The target is a bacterial YCII-related domain-containing protein.

Target sequence: MKVIKKTFILLFDPGPNWDEKKEVEEQDYWDKHAKFIDKLFTKGKVVITGPIIHYDRIVIIYDAKDESEIRITFKDDPFIKNGILYLESVMEWNIRLDQRDK

Starting minibinder sequence: NPLDRPEYTEEDKAQVIRVLDYFLSQGLMTPAERESVVRRLDRGRIRISPEEYIAILVELAAHRRAEQAAQ

In silico complex, binder last:
């Protein structure tokens, strides 16, 4: 089945419940969040993800049909539900070069 | 465009704080969360509009209310 999909840069910022004394992997709900992200990674939706070093933002490179799909999906993210992070921006990009694609 | 977003005015910050204080009075936000949000407001570290941020607070409070009802 062909599905038209696009690649997005997702930027997440610390929410009200983020603990500034902890790294992302030390935040409350980390294990549930990691399982949520692992499922999306196994499905090929999350392509690349990680925290920006020395900066309080998280990046996900994400394949989806549109922004609406992304916002619906991430409402179920334990970090979003519990105020650890919020989705600050969704930006479609045109990938010109990708050295990591094998 | 996230790069073009205007900074929060003092009125915007007050509006966010009023919402926080309402949810605090309902047991749906914590003093630690209020302190964290106030610090981020003062440092200019909230990159979405006040209306969008208030929507985040509303959704968080709704989630917590639902969790309390399920206990």
């Amino acid at each position: 089945m062909k599905v038209i999909k696009k690649t997005f840069i997702l930027l997440f910022d610390p929410g009200p419940n983020w603990d500034e004394k902890k790294e992302v992997e030390e935040q409350d709900y980390w294990d549930k969040h990691a399982k949520f992200i692992d499922k999306l990674f196994t499905k090929g939706k999350v392509v690349i993800t990680g925290p920006i070093i020395h900066y309080d933002r998280i990046v996900i490179i994400y394949d989806a049909k549109d922004e609406s799909e992304i916002r619906i999906t991430f409402k179920d993210d334990p970090f979003i539900k519990n105020g650890i992070l919020y989705l600050e921006s969704v930006m479609e990009w045109n990938i010109r070069l990708d050295q990591r694609d094998k | 465009n996230p790069l073009d977003r205007p900074e929060y005015t003092e009125e915007d910050k007050a509006q966010v704080i009023r919402v926080l204080d309402y949810f605090l009075s309902q047991g749906l936000m914590t003093p630690a969360e209020r302190e964290s949000v106030v610090r981020r407001l003062d440092r200019g570290r909230i990159r979405i509009s006040p209306e969008e941020y208030i929507a985040i607070l509303v959704e968080l409070a709704a989630h917590r209310r639902a969790e309390q009802a399920a206990q």

All structures and binding changes described here come from computer predictions, not laboratory measurements.

## Design 1: position 63

His63Asn greatly reduced predicted binding. In the starting baseline, this histidine on the binder's third helix lay against target Lys81 and hydrogen-bonded to target Asn82. The mutant could not be placed reliably on the target. Asparagine can also form hydrogen bonds, so the ring's reach and packing surface probably mattered.

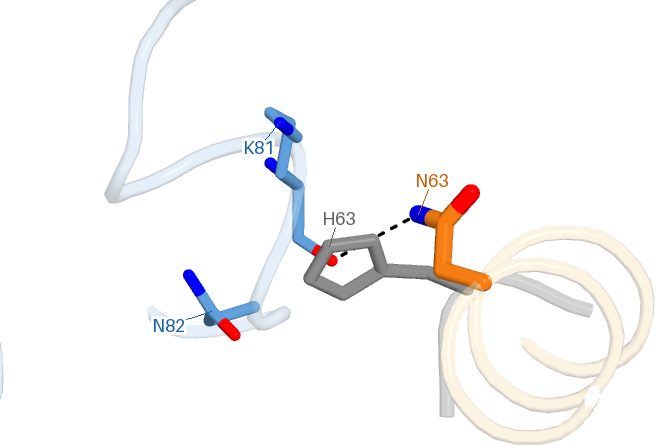
His63Asn beside target Lys81 and Asn82, with the old side chain in gray, the new one in orange and target residues in blue. Throughout, dashed lines are the polar contacts of just the one model drawn; the description keeps to bonds found in a majority of the models.

## Design 2: position 53

Tyr53Leu was expected to be a much weaker binder. The tyrosine, also on helix 3, had rested against target Tyr86, and with leucine no dependable binding mode emerged. Leucine remained hydrophobic but may have been a poor substitute for a broad aromatic face.

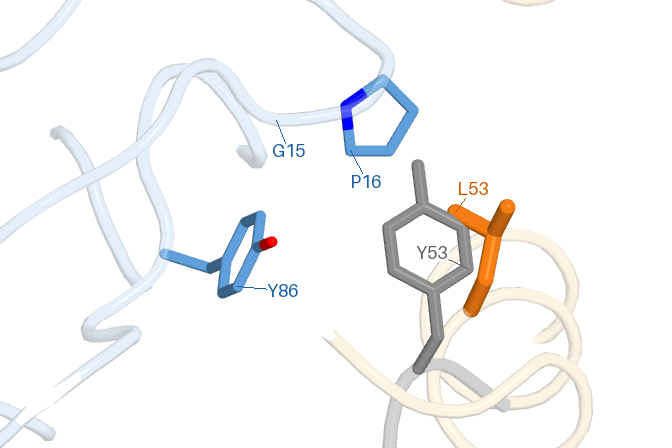
Tyr53Leu near target Gly15, Pro16 and Tyr86.

## Design 3: position 60

Leu60Glu was computed to be highly unfavorable. From helix 3, the leucine had touched target Pro16, Asn82 and Gly83, whereas the mutant's placement was uncertain. A carboxylate here would probably have shed water without finding a positive partner.

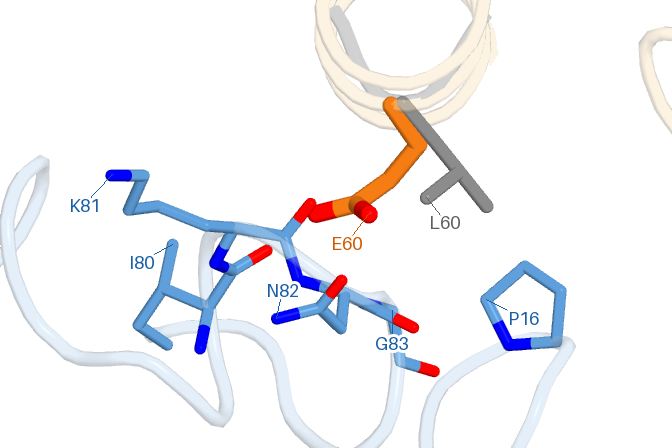
Leu60Glu, overlaid on the earlier pose, near target Pro16, Asn82 and Gly83.

## Design 4: positions 39 and 56

Arg39Asn + Ile56Val improved predicted binding and became the baseline. On helix 2, asparagine gave up the arginine's salt bridge to target Glu20 and made no lasting contact. On helix 3, the smaller valine still packed against target Tyr86. The contacts did not explain the gain, and neither mutation could be credited alone.

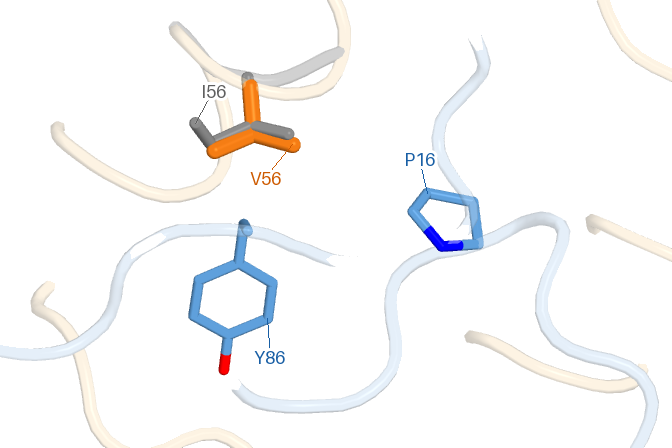
Ile56Val near target Pro16 and Tyr86.

## Design 5: position 48

With Ile48Gly, predicted binding was essentially unchanged, and the baseline was kept. This loop isoleucine had packed against target Tyr86 and Glu88, while glycine only grazed Glu88. Binder Ser36 gained a hydrogen bond to the backbone of target Pro16, but binder Leu57 lost contact with that proline and binder His63 lost its hydrogen bond to target Asn82. The isoleucine side chain appeared dispensable, perhaps because the interface could readjust.

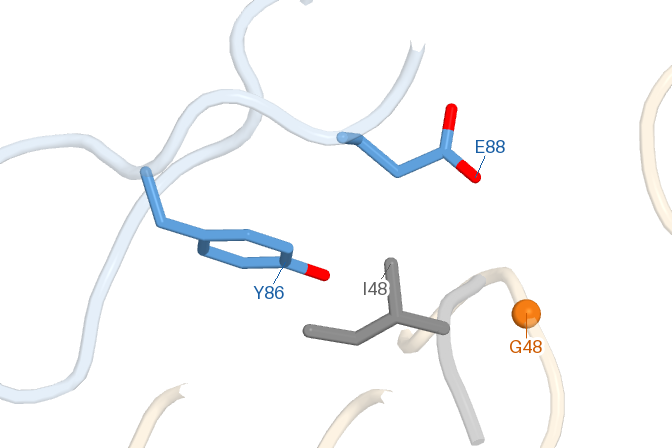
Ile48Gly beside target Tyr86 and Glu88.

## Design 6: positions 48 and 63

Predicted binding fell sharply with Ile48Met + His63Asp. The isoleucine's contacts with target Tyr86 and Glu88, and the histidine's with Lys81 and Asn82, gave way to an uncertain pose. Since position 48 had tolerated glycine and position 63 had not tolerated asparagine, aspartate was the likelier cause, although methionine was not tested alone.

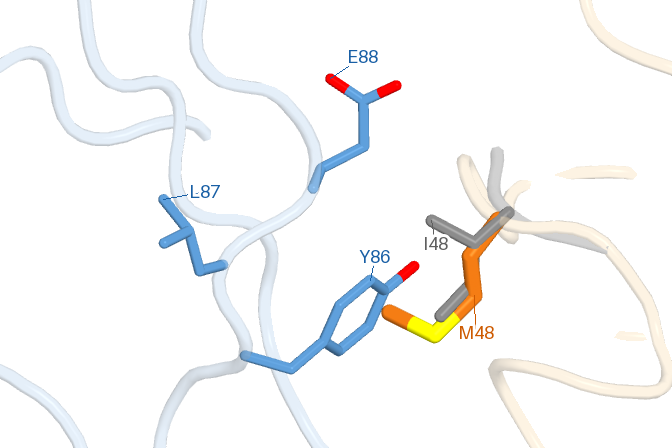
Ile48Met, overlaid on the earlier pose, near target Tyr86, Leu87 and Glu88.

## Design 7: position 45

Arg45Trp was expected to be a weaker binder. The arginine, in the binder loop between helices 2 and 3, had formed a salt bridge with target Asp56. Tryptophan found no consistent partner, so the cost may have come from adding a bulky ring that offered nothing in place of the charge pair.

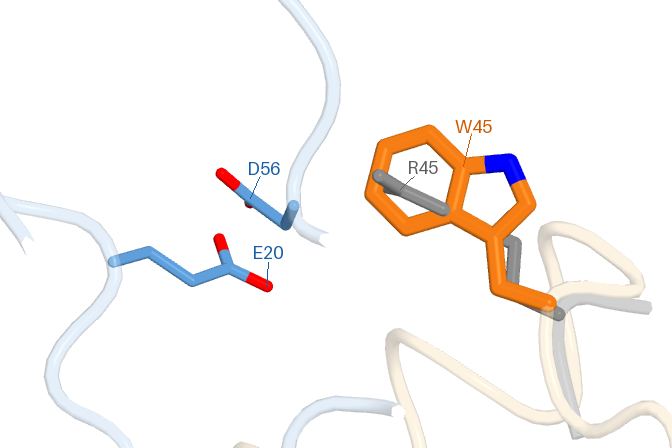
Arg45Trp near target Glu20 and Asp56.

## Design 8: positions 53 and 56

Tyr53Leu + Val56Tyr was computed to be strongly unfavorable. Both original helix 3 residues had packed against target Tyr86, and the mutant had no reliable pose. Supplying a tyrosine one helical turn along did not rescue Tyr53Leu. That mutation had already been damaging alone, so the effect of Val56Tyr remained unclear.

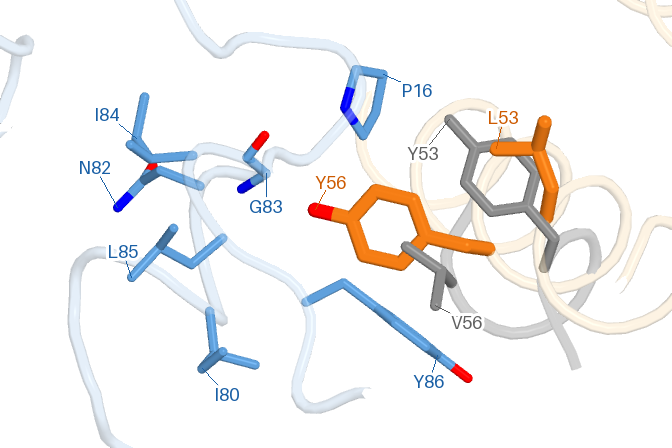
Tyr53Leu + Val56Tyr near target Pro16, Gly83 and Tyr86.

## Design 9: positions 33 and 47

Glu33Arg + Arg47Pro reduced predicted binding by a wide margin. Glu33 on helix 2 had lain against target Pro16 and Asn17. The loop's Arg47 had paired with target Asp13 and packed against target Glu88 and Arg57, despite the latter's like charge. No convincing complex was modelled for the mutant. Proline could not have kept the salt bridge and may have distorted the loop, but the arginine at 33 could also have contributed.

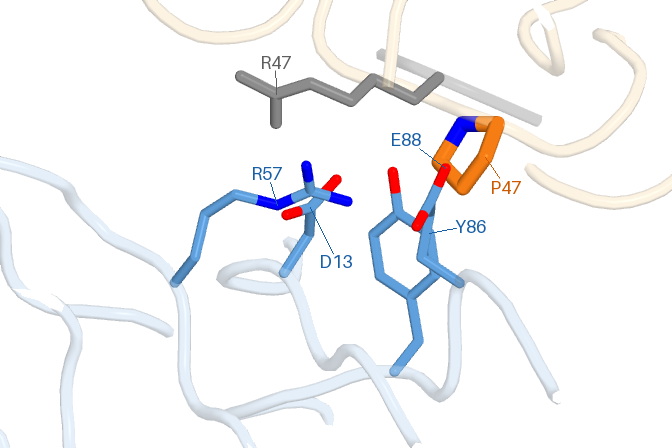
Arg47Pro near target Asp13, Arg57, Tyr86 and Glu88.

## Design 10: positions 46 and 67

A much weaker binder was expected from Ile46Leu + Glu67Val. Loop residue 46 only brushed target Tyr86, before and after, while residue 67 on helix 3 lost a faint contact with target Asn82. Binder Arg40 also lost its salt bridge to target Asp56. These modest differences did not readily explain so large a drop.

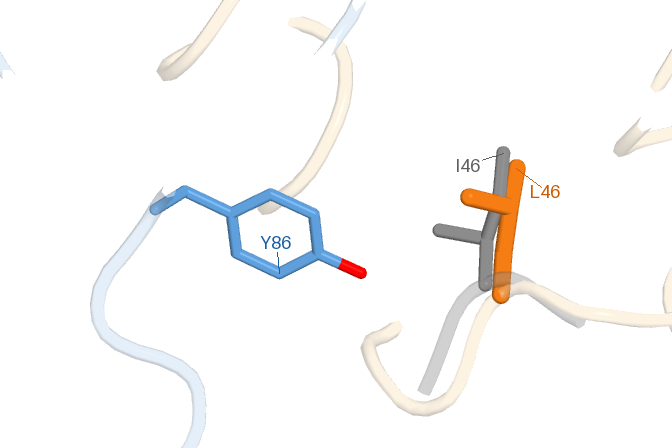
Ile46Leu beside target Tyr86.

## Design 11: position 63

His63Thr reduced predicted binding. The histidine had packed against target Lys81 and Asn82 and hydrogen-bonded to the latter, whereas threonine scarcely reached Lys81. The salt bridge from binder Arg45 to target Asp56 also disappeared. As with asparagine and aspartate, a smaller polar side chain seemed unable to do the ring's job.

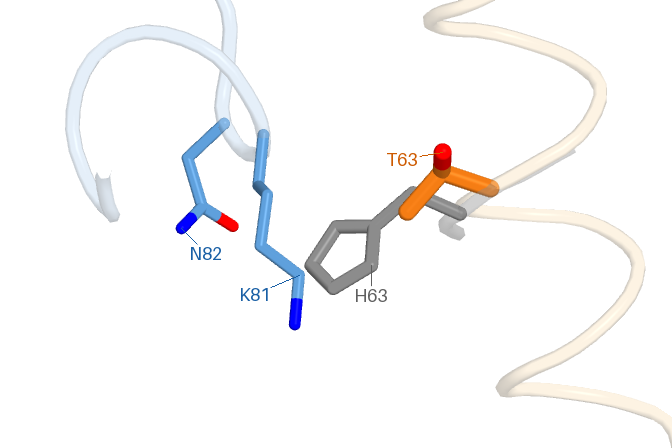
His63Thr beside target Lys81 and Asn82.

## Design 12: positions 37 and 57

Val37Asp + Leu57Ala was computed to be very unfavorable. The binder's valine and leucine had met target Pro16 from helices 2 and 3, respectively, and the mutant could not be positioned with confidence. A proline ring suits nonpolar neighbors, so the added charge, the lost bulk or both were plausible causes.

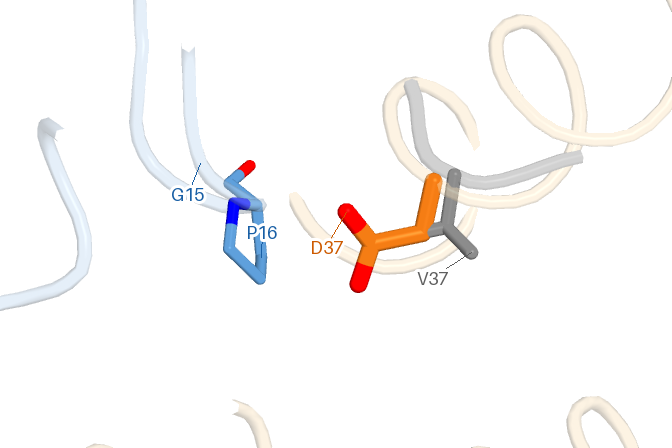
Val37Asp, overlaid on the earlier pose, near target Gly15 and Pro16.

## Design 13: positions 37 and 40

With Val37Ala + Arg40Tyr, predicted binding dropped steeply. On helix 2, Val37 had contacted target Pro16, while Arg40 had lain against target Pro14 and formed salt bridges with target Glu20 and Asp56. The mutant's pose was unresolved. Alanine offered less packing surface and tyrosine no positive charge, and either loss might have been responsible.

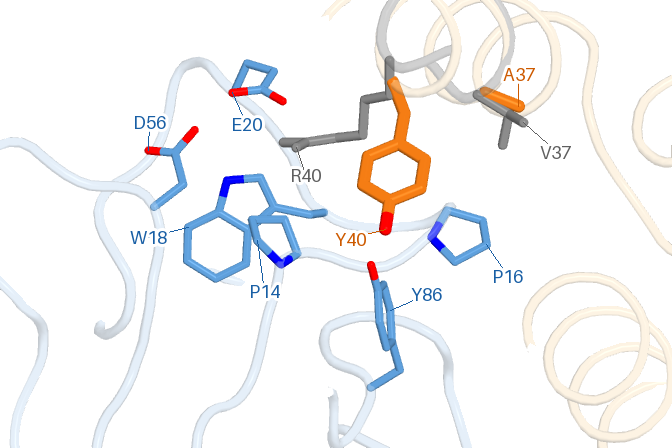
Val37Ala + Arg40Tyr, overlaid on the earlier pose, near target Pro14, Pro16, Glu20 and Asp56.

## Design 14: position 33

Glu33Ala was expected to be a stronger binder and was carried forward as the baseline. The glutamate had packed against target Pro16 and Asn17 without forming a salt bridge, and alanine kept only the proline contact. A small, helix-favoring methyl group probably suited this nonpolar spot better than an unpaired charge.

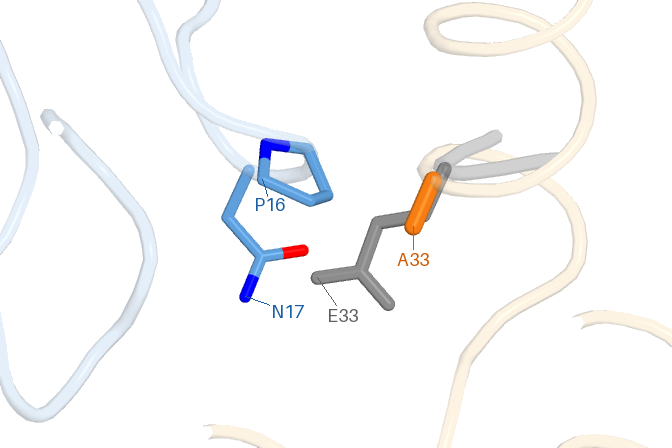
Glu33Ala beside target Pro16 and Asn17.

## Design 15: positions 29 and 33

Met29Phe + Ala33Glu greatly reduced predicted binding. Phenylalanine reached target Pro16 from a binder loop where methionine had made no lasting contact, and the restored glutamate again touched target Pro16 and Asn17. Binder His63 and Arg64 gained hydrogen bonds to the backbones of target Lys81 and Asn82, respectively. However, binder Leu57 lost target Pro16, and His63 lost its hold on Asn82. Undoing Glu33Ala probably explained part of the drop, and phenylalanine may have added to it by crowding the proline.

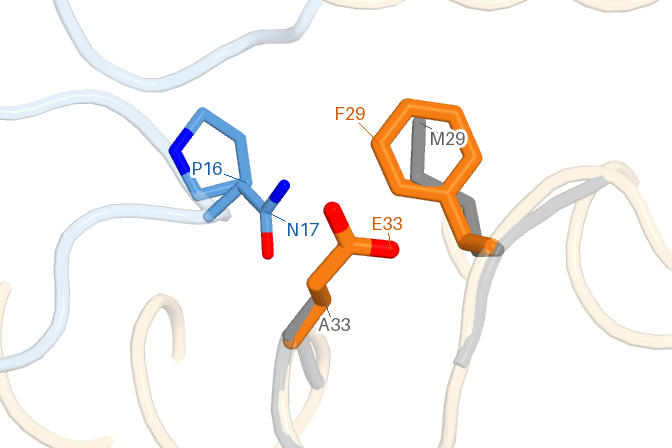
Met29Phe + Ala33Glu beside target Pro16 and Asn17.

## Design 16: positions 36 and 45

Ser36Ala + Arg45Leu was computed to be favorable and became the baseline. On helix 2, serine had grazed target Gly15, Pro16 and Trp18, and alanine grazed only Pro16. Leucine traded the loop's salt bridge to target Asp56 for light contact with target Asp13 and Tyr86. Meanwhile, binder Arg40 left target Pro14 and Asp56 and hydrogen-bonded to the backbones of Gly15 and Trp18.

That rearrangement may have driven the gain, though neither mutation was tested alone. The Arg45 salt bridge was evidently not essential, so its loss was probably not the whole explanation for the tryptophan result.

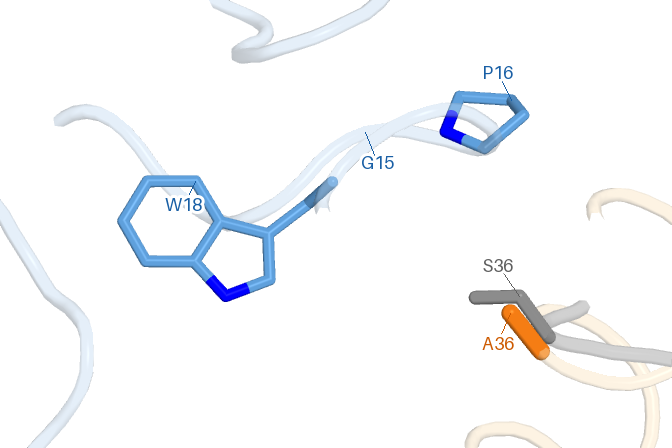
Ser36Ala near target Gly15, Pro16 and Trp18.

## Design 17: positions 40 and 64

Arg40Leu + Arg64Thr was expected to be a far weaker binder. Arg40 had bonded to the backbones of target Gly15 and Trp18 and paired with Glu20, while leucine merely brushed Pro14. Arg64 on helix 3 had hydrogen-bonded to the backbone and side chain of target Asn82, while threonine made no persistent contact. Binder Asn39 and Arg43 picked up bonds to target Glu20, apparently without compensating. Either arginine's long reach and hydrogen-bond donors could have been the critical loss.

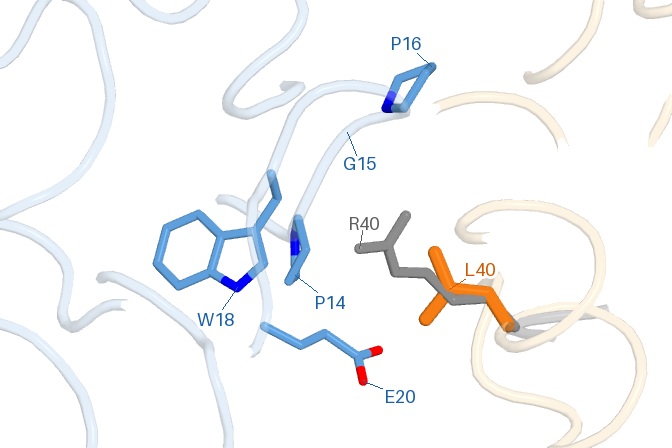
Arg40Leu near target Pro14, Gly15, Trp18 and Glu20.

## Design 18: positions 11 and 68

Glu11Ala + Gln68Leu left predicted binding about the same, and the baseline was retained. Neither position, on helices 1 and 3 respectively, made sustained contact with the target before or after, which probably explained the tolerance.

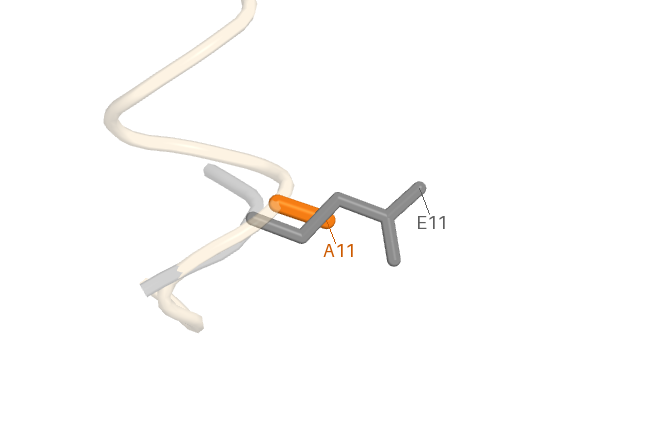
Glu11Ala, with no target residue near enough to be shown.

## Design 19: positions 24 and 39

Predicted binding was effectively unchanged by Leu24Val + Asn39Arg, which was not carried forward. Residue 24 on helix 1 had no regular target contact in either form. Arg39 recovered its salt bridge to target Glu20, but binder Arg40 lost its hydrogen bond to target Trp18, and binder His63 no longer packed against target Asn82. The gains and losses may have cancelled.

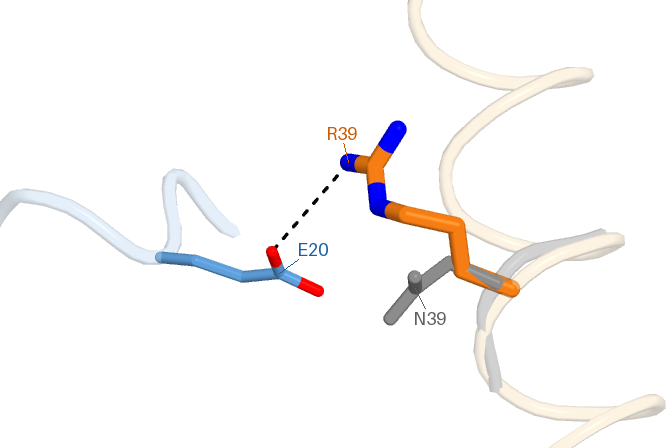
Asn39Arg beside target Glu20.

## What this target wants

Design 16 was the best overall, carrying Glu33Ala + Ser36Ala + Arg39Asn + Arg45Leu + Ile56Val. Its interface was modelled with confidence, and its predicted binding was greatly improved over the start.

Final sequence: NPLDRPEYTEEDKAQVIRVLDYFLSQGLMTPAAREAVVNRLDRGLIRISPEEYIAVLVELAAHRRAEQAAQ

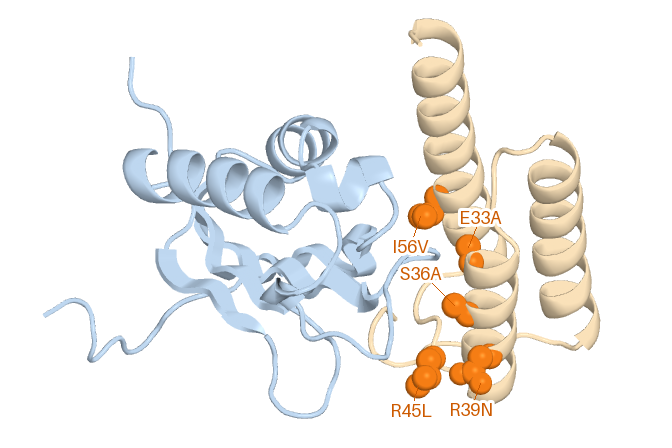
The whole final complex, with the target in pale blue, the binder in pale orange and side chains that differ from the start as orange spheres.

The predictions favored a nonpolar surround for target Pro16, supplied by binder Ala33, Val37, Leu57 and Leu60. Against target Tyr86, they favored an aromatic residue at binder position 53, with valine alongside at 56. At target Lys81 and Asn82, histidine at binder position 63 was preferred to every smaller polar residue tried.

They also favored keeping long, positively charged hydrogen-bond donors: binder Arg40 for target Glu20 and the Gly15 and Trp18 backbone, Arg47 for target Asp13, and Arg64 for target Asn82. This evidence was less direct, since these arginines, like Val37 and Leu57, were changed only in paired mutations.

The changes to avoid, according to the predictions, were charges beside target Pro16, smaller replacements for binder Tyr53 or His63, and tryptophan at binder position 45. Binder Ile48 and the salt bridges from positions 39 and 45 appeared expendable, so a contact's presence in the model did not by itself make it worth keeping.